# Mutations in a minibinder against a Rosistilla transposase family protein

The target, a transposase family protein from Rosistilla (possibly a single domain of it): MEFDPNYGETTVKLPAAGSLLSVLAAIPDERGRKGRRHSLAAMQAAIICGLLTGAKGCTAIAQWLHDRHPEFWRSISFTRRPPISNCFRVALLGLPPETRENAVRAWVTQ

The starting minibinder, 68 residues long: MSEEERELERLEREKDRLYRRALRKGRRMVRAGGGGEAMFEAAGYFFQKFLALNPINRRIRELRRILQ

Backbone model:
Amino acid sequence: MEFDPNYGETTVKLPAAGSLLSVLAAIPDERGRKGRRHSLAAMQAAIICGLLTGAKGCTAIAQWLHDRHPEFWRSISFTRRPPISNCFRVALLGLPPETRENAVRAWVTQ
Amino acid sequence: MSEEERELERLEREKDRLYRRALRKGRRMVRAGGGGEAMFEAAGYFFQKFLALNPINRRIRELRRILQ
Repeated sequence: MEFDPNYGETTVKLPAAGSLLSVLAAIPDERGRKGRRHSLAAMQAAIICGLLTGAKGCTAIAQWLHDRHPEFWRSISFTRRPPISNCFRVALLGLPPETRENAVRAWVTQ
Repeated sequence: MSEEERELERLEREKDRLYRRALRKGRRMVRAGGGGEAMFEAAGYFFQKFLALNPINRRIRELRRILQ
């Protein structure tokens, strides 16, 4: 089976650990006006990173990311100052349903 | 209690255990590293564990439908 599914739950072999952006880039960007200022994959990567630091919910993730040094932003492919909380809500909704459920559970689990 | 209710309870507990284990390990990887690269590697590990939970999530969803 080829790697290019709409969801990250296919039987294709995932890239080795550390290729987070390439896995996320395979998720379709169903946002309304294509070409929004920030990469969907970058925002989804920031969500996953924020969960590991204990951020709960999209507002906390946005705050956490804004507190990072710009070098960190660039390392996860933000070419400019990261967006506010609402953009992260849209990015969360872009994850496959089962994956989105896991992200929400992280906010409940400390 | 029905067999479906028992299975649902078992899966919820298993999911919680697996999730907490993955979260703890991911956070250890972040603390052991010194920067954004360590964070990115930990996030990749954690995301792979999210994907591994998907079959359990699907079965839980099926059971909740049956029990409604």

The site on the target is mostly helical. It has a nonpolar surface that includes L20, V23, L24, I48, C49, L51 and L52, and a patch formed by F72, S75, I76 and the loop residues A16 and A17. A more polar helical stretch carries E98, T99, E101, N102, R105 and T109. The binder positions discussed here lie on two helices.

Every structure and binding effect below is computed rather than measured, so however reasonable it looks, it remains a prediction. Each variant is made from the incumbent, the best design so far, and compared with it.

1. What happens when G44, in the binder's second helix, is changed by G44H? Predicted affinity increases. The starting design cannot be placed reliably on the target, whereas this variant has a defined pose in which H44 rests against target S19 and L20. Glycine offers no side chain and tends to loosen a helix, so histidine may help both by supplying contact surface and by steadying the backbone. The variant becomes the incumbent.

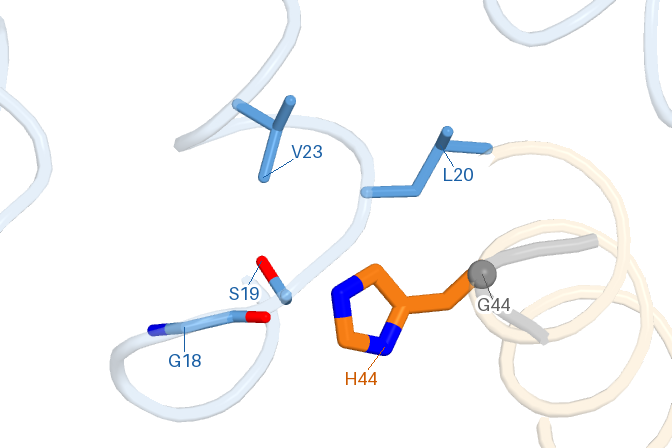
G44H beside target G18, S19, L20 and V23, with the old residue in gray, the new side chain in orange and the target's residues in blue. Here and below, any dashes link polar atoms that lie close in one sampled model; some don't hold up in repeat predictions, and the text doesn't count them.

2. How does G36D, which replaces another glycine in the second helix, compare? It is superior by the score and is carried forward. G36 has no consistent contact with the target, while D36 lies against target F72. Elsewhere, binder H44 reaches target V23 and binder R61 meets target P97, although binder R58 loses its packing against target E98. The aspartate forms no salt bridge with the target, so the benefit may come from added surface or a better-ordered helix more than from its charge.

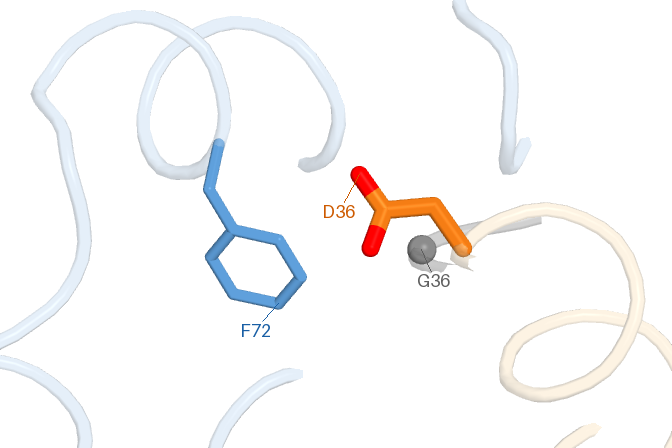
G36D shown with target F72.

3. What is the effect of K15N, which removes a positive charge from the first helix? Predicted affinity is essentially unchanged. K15 sits close to target R105, another positive residue, and N15 trades that repulsion for a hydrogen bond to target N102. Binder Y19 also gains a hydrogen bond to target W107. However, target N102 loses its hydrogen bonds to binder N57 and the backbone of binder F50. The gains and losses appear to cancel, and the incumbent stays.

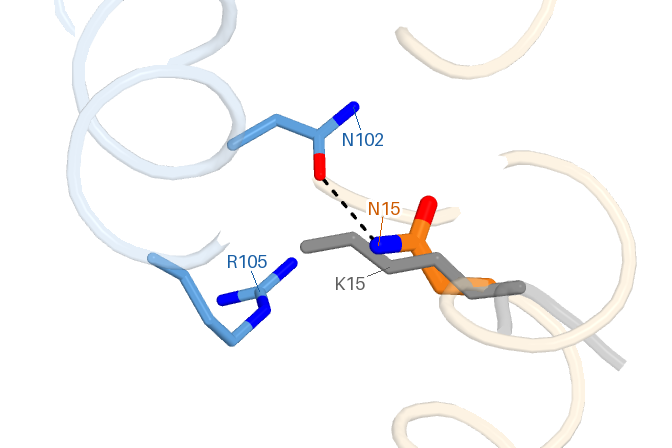
K15N shown with target N102 and R105.

4. Where does Y19L, also in the first helix, rank? By the score it is superior, and it becomes the incumbent. Y19 only grazes target L51 and A106, whereas L19 settles against target R105, whose long side chain offers nonpolar surface as well as charge. Binder K15 leaves its close approach to that arginine and hydrogen-bonds to target N102. Binder D16 meets target T109, and binder R27 bonds to the backbone of target L52, while binder M39 loses contact with target W64 and F72. The smaller residue plausibly lets the first helix sit more snugly.

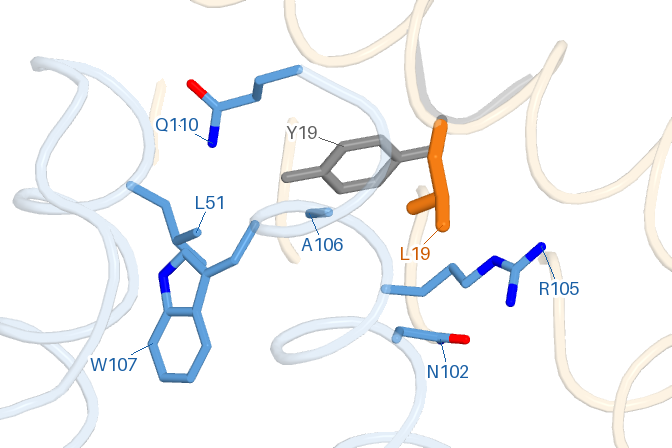
Y19L among target L51, N102, R105, A106, W107 and Q110.

5. What follows from F50L, an exchange of an aromatic for an aliphatic side chain in the second helix? The variant is about level with the incumbent and is not kept. F50 contacts target I48, T99, N102 and A103. Leucine retains the last two, along with the backbone hydrogen bond to N102. Binder M39 shifts from target L52 to W64 and F72, and binder L51 meets target T99. Binder K15 loses its bond to target N102, and binder F46 its contact with target L51. A smaller hydrophobic residue seems adequate here, perhaps because the surrounding contacts adjust.

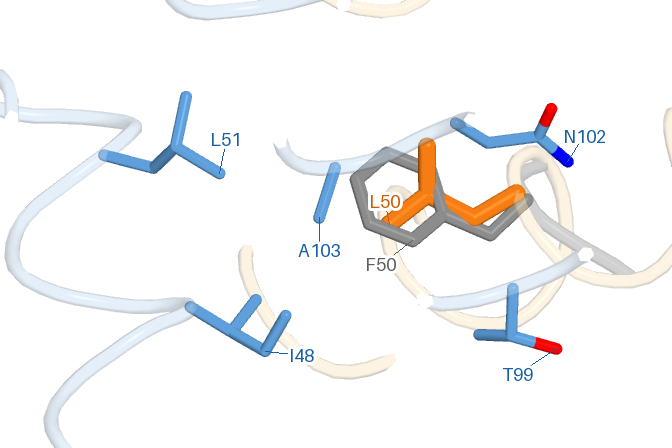
F50L with target I48, L51, T99, N102 and A103.

6. How does the design respond to F40I, nearer the start of the second helix? Predicted affinity holds roughly steady, so F40 stays. The phenylalanine spans target A16, A17, C49, F72, S75 and I76, of which isoleucine reaches only S75 and I76. Binder M39 moves from target L52 to F72, and binder R58 gains a salt bridge with target E98. These changes may make up for the smaller footprint, a reminder that one residue's contacts are an incomplete guide to the whole interface.

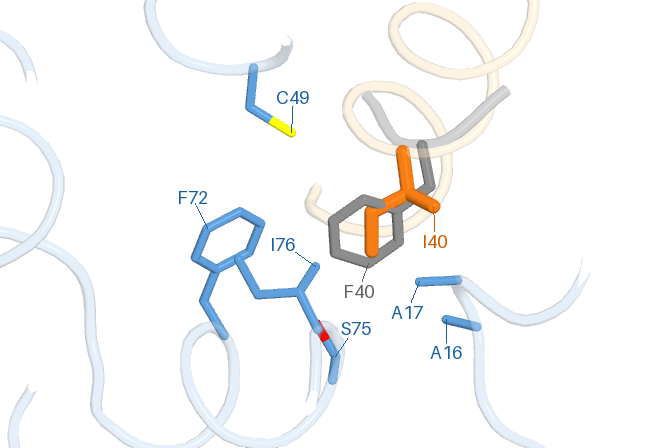
F40I with target A16, A17, C49, F72, S75 and I76.

7. What do K15R in the first helix and F47W in the second do together? They leave the score about where it was, and neither is kept. K15 touches target N102 and R105 and hydrogen-bonds to the former. R15 instead forms a salt bridge with target E101, but brings its positive charge close to target R105. W47 keeps the contacts of F47 with target L20, V23, L24, I48 and T99 and adds I27 and L95. This nonpolar pocket apparently has room for a larger ring, though the separate effects of the two mutations are unknown.

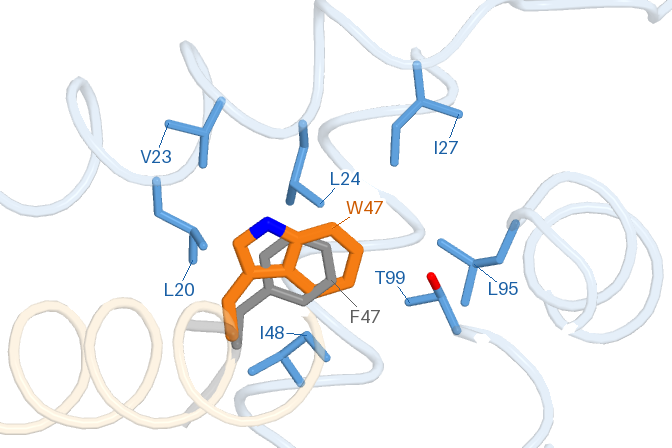
F47W among target L20, V23, L24, I27, I48, L95 and T99.

8. What comes of F40H, which puts a polar ring at binder position 40? Predicted affinity decreases sharply, and the incumbent stands. Where F40 covers the largely nonpolar patch around target A16, A17, C49, F72 and I76, the variant has no dependable pose from which to read new contacts. Burying a polar ring may be costly in this design, but that is an inference, and it applies only to this sequence background.

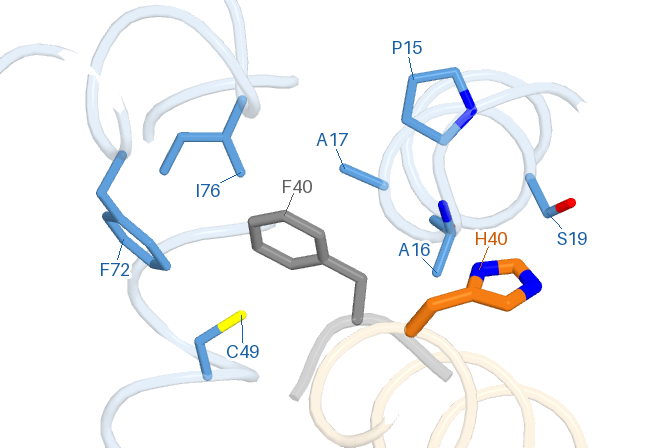
F40H laid onto the incumbent's pose, with target P15, A16, A17, S19, C49, F72 and I76.

9. How does the pair of R27L in the first helix and A43F in the second fare? It is far inferior by the score and is dropped. In the incumbent, R27 lies against target L52 and hydrogen-bonds to target Q110 and the backbone of target L51 and L52. The small A43 sits against target I48 and C49. The variant cannot be positioned with confidence. Leucine cannot make the arginine's side-chain hydrogen bonds, and phenylalanine may be too large for the alanine's space, so either mutation or both could be responsible.

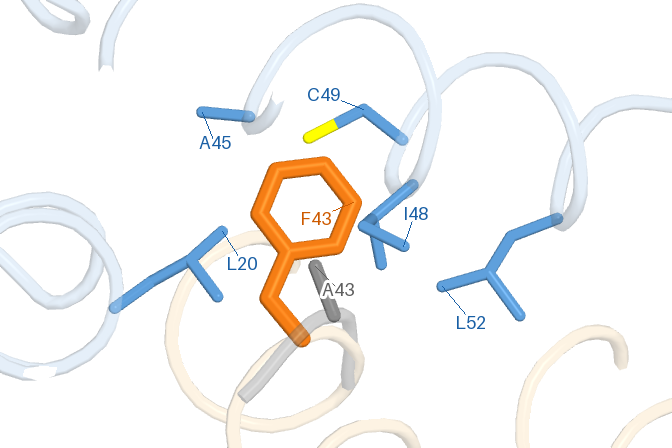
A43F laid onto the incumbent's pose, with target L20, A45, I48, C49 and L52.

10. What does A42F, in the second helix, do on its own? It brings a large decrease in predicted affinity, and the alanine stays. A42 makes only glancing contact with target L52, which might suggest a gap to fill, yet with phenylalanine no reliable complex emerges. A likely reading is that the ring crowds the target near L52 or disturbs the binder's own packing. Light contact need not mean spare room.

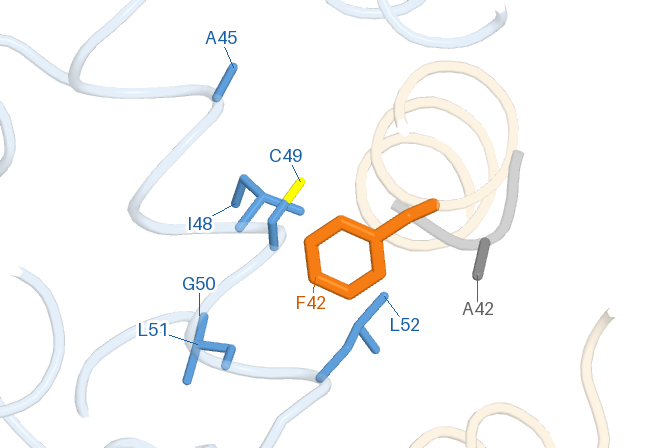
A42F laid onto the incumbent's pose, with target A45, I48, C49, G50, L51 and L52.

11. What is the result of F46N, a turn further along the second helix? The variant scores as far inferior and is set aside. F46 lies against target L51 and L52, a natural match of an aromatic ring with aliphatic side chains. With asparagine, the binder's placement becomes uncertain. A short polar amide probably cannot cover those leucines, and burying it would sacrifice its hydrogen bonds to water.

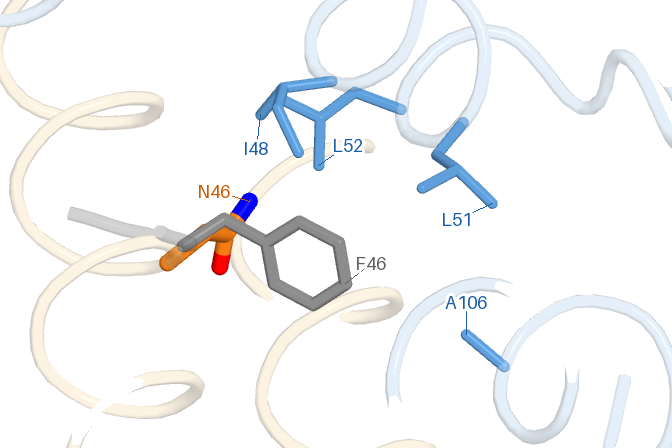
F46N laid onto the incumbent's pose, with target I48, L51, L52 and A106.

12. How does binder position 50 respond to F50H? Predicted affinity decreases greatly, so F50 is retained. H50 still touches target T99 and N102 and hydrogen-bonds to N102, but it lacks the phenylalanine's contacts with target I48 and A103. In the first helix, binder D16 leaves target T109, and binder R27 loses its bonds to target Q110 and the L52 backbone. Leucine also gives up target I48 and is tolerated, so the polarity of histidine is a more likely cause than the loss of that contact.

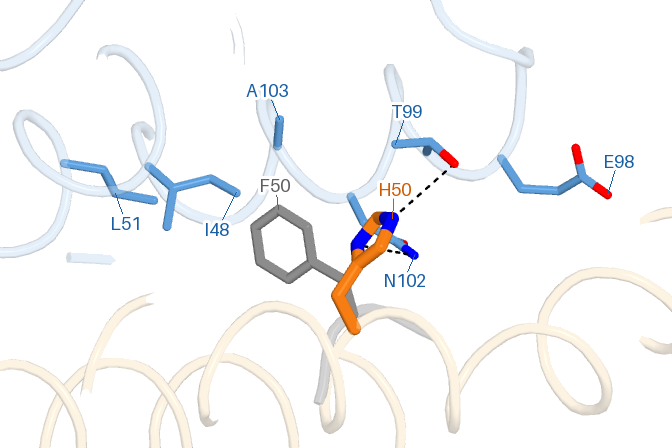
F50H with target I48, L51, E98, T99, N102 and A103.

13. What happens when K15G in the first helix is combined with F40H in the second? Predicted affinity increases, and both mutations enter the incumbent. G15 gives up the lysine's packing and its hydrogen bond to target N102, and merely brushes target R105. H40 covers less than F40, keeping target A16 and A17, but hydrogen-bonds to target S75. Binder L19, M39 and F46 gain contacts with target N102, F72 and I48 respectively, while binder M39 loses target T53 and binder A43 loses target C49. F40H alone is far inferior in the same background, so its effect evidently depends on position 15. Removing the lysine may let the binder settle in a way that suits histidine, but the contacts do not establish this, and K15G is not tested alone.

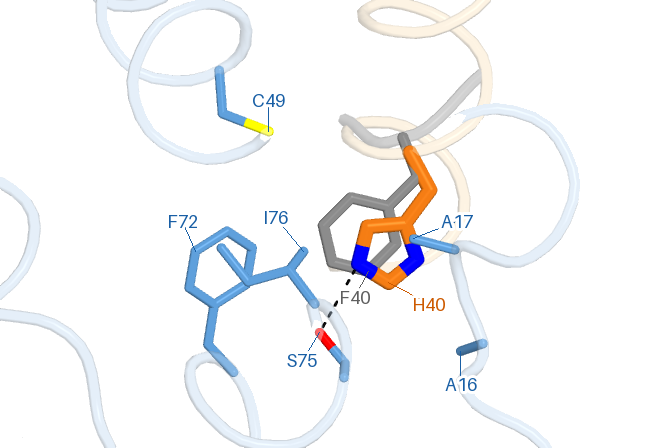
F40H with target A16, A17, C49, F72, S75 and I76.

14. Where does L51Q, in the binder's second helix, leave the design? It is far inferior by the score, and the leucine stays. Binder L51 only skims target V23 and T99, yet the glutamine variant has no trustworthy pose. Such light contacts do not explain so large a loss. The leucine may shield the edge of the nonpolar interface or support the binder's own structure.

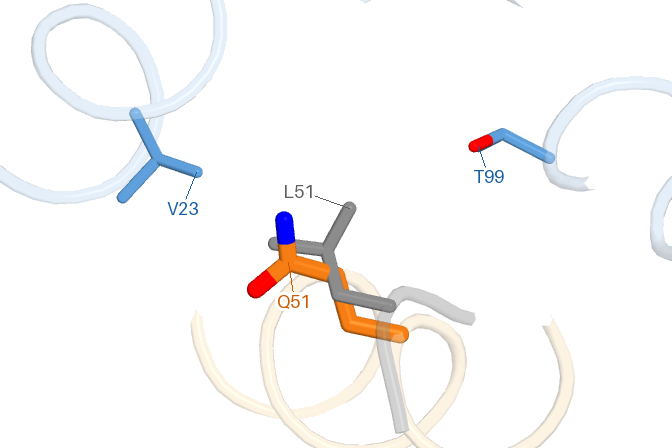
Binder mutation L51Q laid onto the incumbent's pose, with target V23 and T99.

15. What about H40N, which exchanges one hydrogen-bonding side chain for another in the second helix? Predicted affinity decreases steeply, and H40 is kept. N40 preserves the hydrogen bond to target S75 and the contact with target A17, but no longer reaches target A16. The hydrogen bond is therefore not sufficient. The ring's larger surface may matter, although the visible change is small beside the size of the loss.

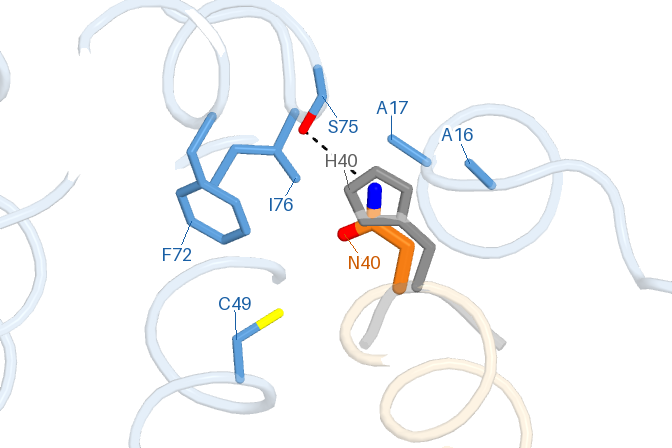
H40N with target A16, A17, C49, F72, S75 and I76.

16. How does R61N, toward the end of the second helix, compare? The score shows no real difference, and the incumbent remains. R61 lies along target P97 and E98, whereas N61 hydrogen-bonds to target E101. At the same time, binder R64 loses its salt bridge to that glutamate. This polar end of the interface seems able to exchange one set of interactions for another at little cost.

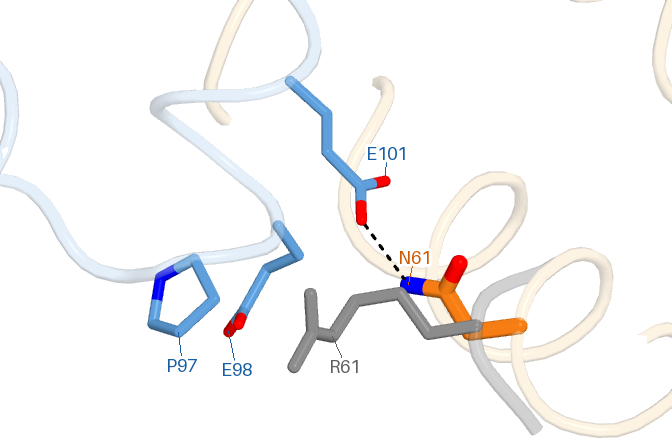
R61N with target P97, E98 and E101.

17. What is the joint effect of R20D in the first helix and A43I in the second? The variant is far inferior by the score, and neither mutation is adopted. In the incumbent, R20 rests on target T109 and A43 on target I48, but the variant yields no credible arrangement of the two proteins. The branched isoleucine may crowd the target, while aspartate shortens the side chain at position 20, reverses its charge and is less suited to a helix. Both variants that enlarge A43 fare badly, but each carries another mutation, so crowding remains a suspicion.

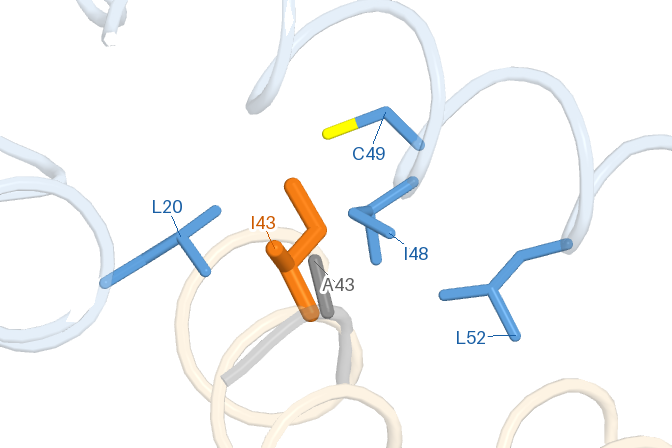
A43I laid onto the incumbent's pose, with target L20, I48, C49 and L52.

The best design overall is variant 13, which carries K15G, Y19L, G36D, F40H and G44H. It is far superior to the start by the score, and its interface is predicted with confidence.

Its sequence: MSEEERELERLEREGDRLLRRALRKGRRMVRAGGGDEAMHEAAHYFFQKFLALNPINRRIRELRRILQ

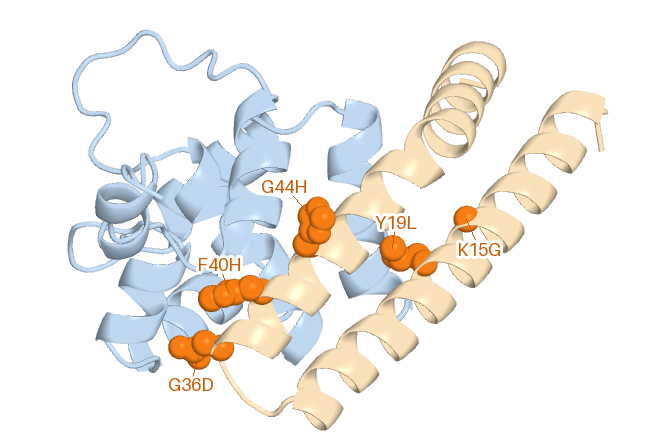
The whole final complex, with the target in pale blue, the binder in pale orange and the side chains that differ from the start as orange spheres.

The predictions favor a binder whose second helix presents a hydrophobic face to the target. Binder F46 covers target I48, L51 and L52, binder F47 occupies the pocket around target L20, V23 and L24, and binder F50 reaches from target I48 to A103. Leucine is tolerated at position 50, as is tryptophan at 47 alongside K15R. Binder position 51 favors leucine over glutamine despite its light contact. Histidine at 44 and aspartate at 36 are each preferred to glycine. Position 40 depends on context: phenylalanine and isoleucine serve about equally with K15, while histidine is favored only together with G15.

Around that face, the predictions favor leucine over tyrosine at binder position 19, against target R105. The modelled complex also has polar links from binder R27 to the backbone of target L51 and L52, and from binder N54 and N57 to the target helix bearing T99 and N102. Binder D16, R58 and R64 form salt bridges with target R105, E98 and E101 respectively. None of these polar residues is mutated alone, and the new polar contacts tried at binder positions 15 and 61 bring no net gain.

By these predictions, the things to avoid are polar replacements at binder positions 46, 50 and 51, asparagine at 40 or histidine there with K15 retained, and a bulky side chain at 42 and probably at 43, where alanine is the favored choice.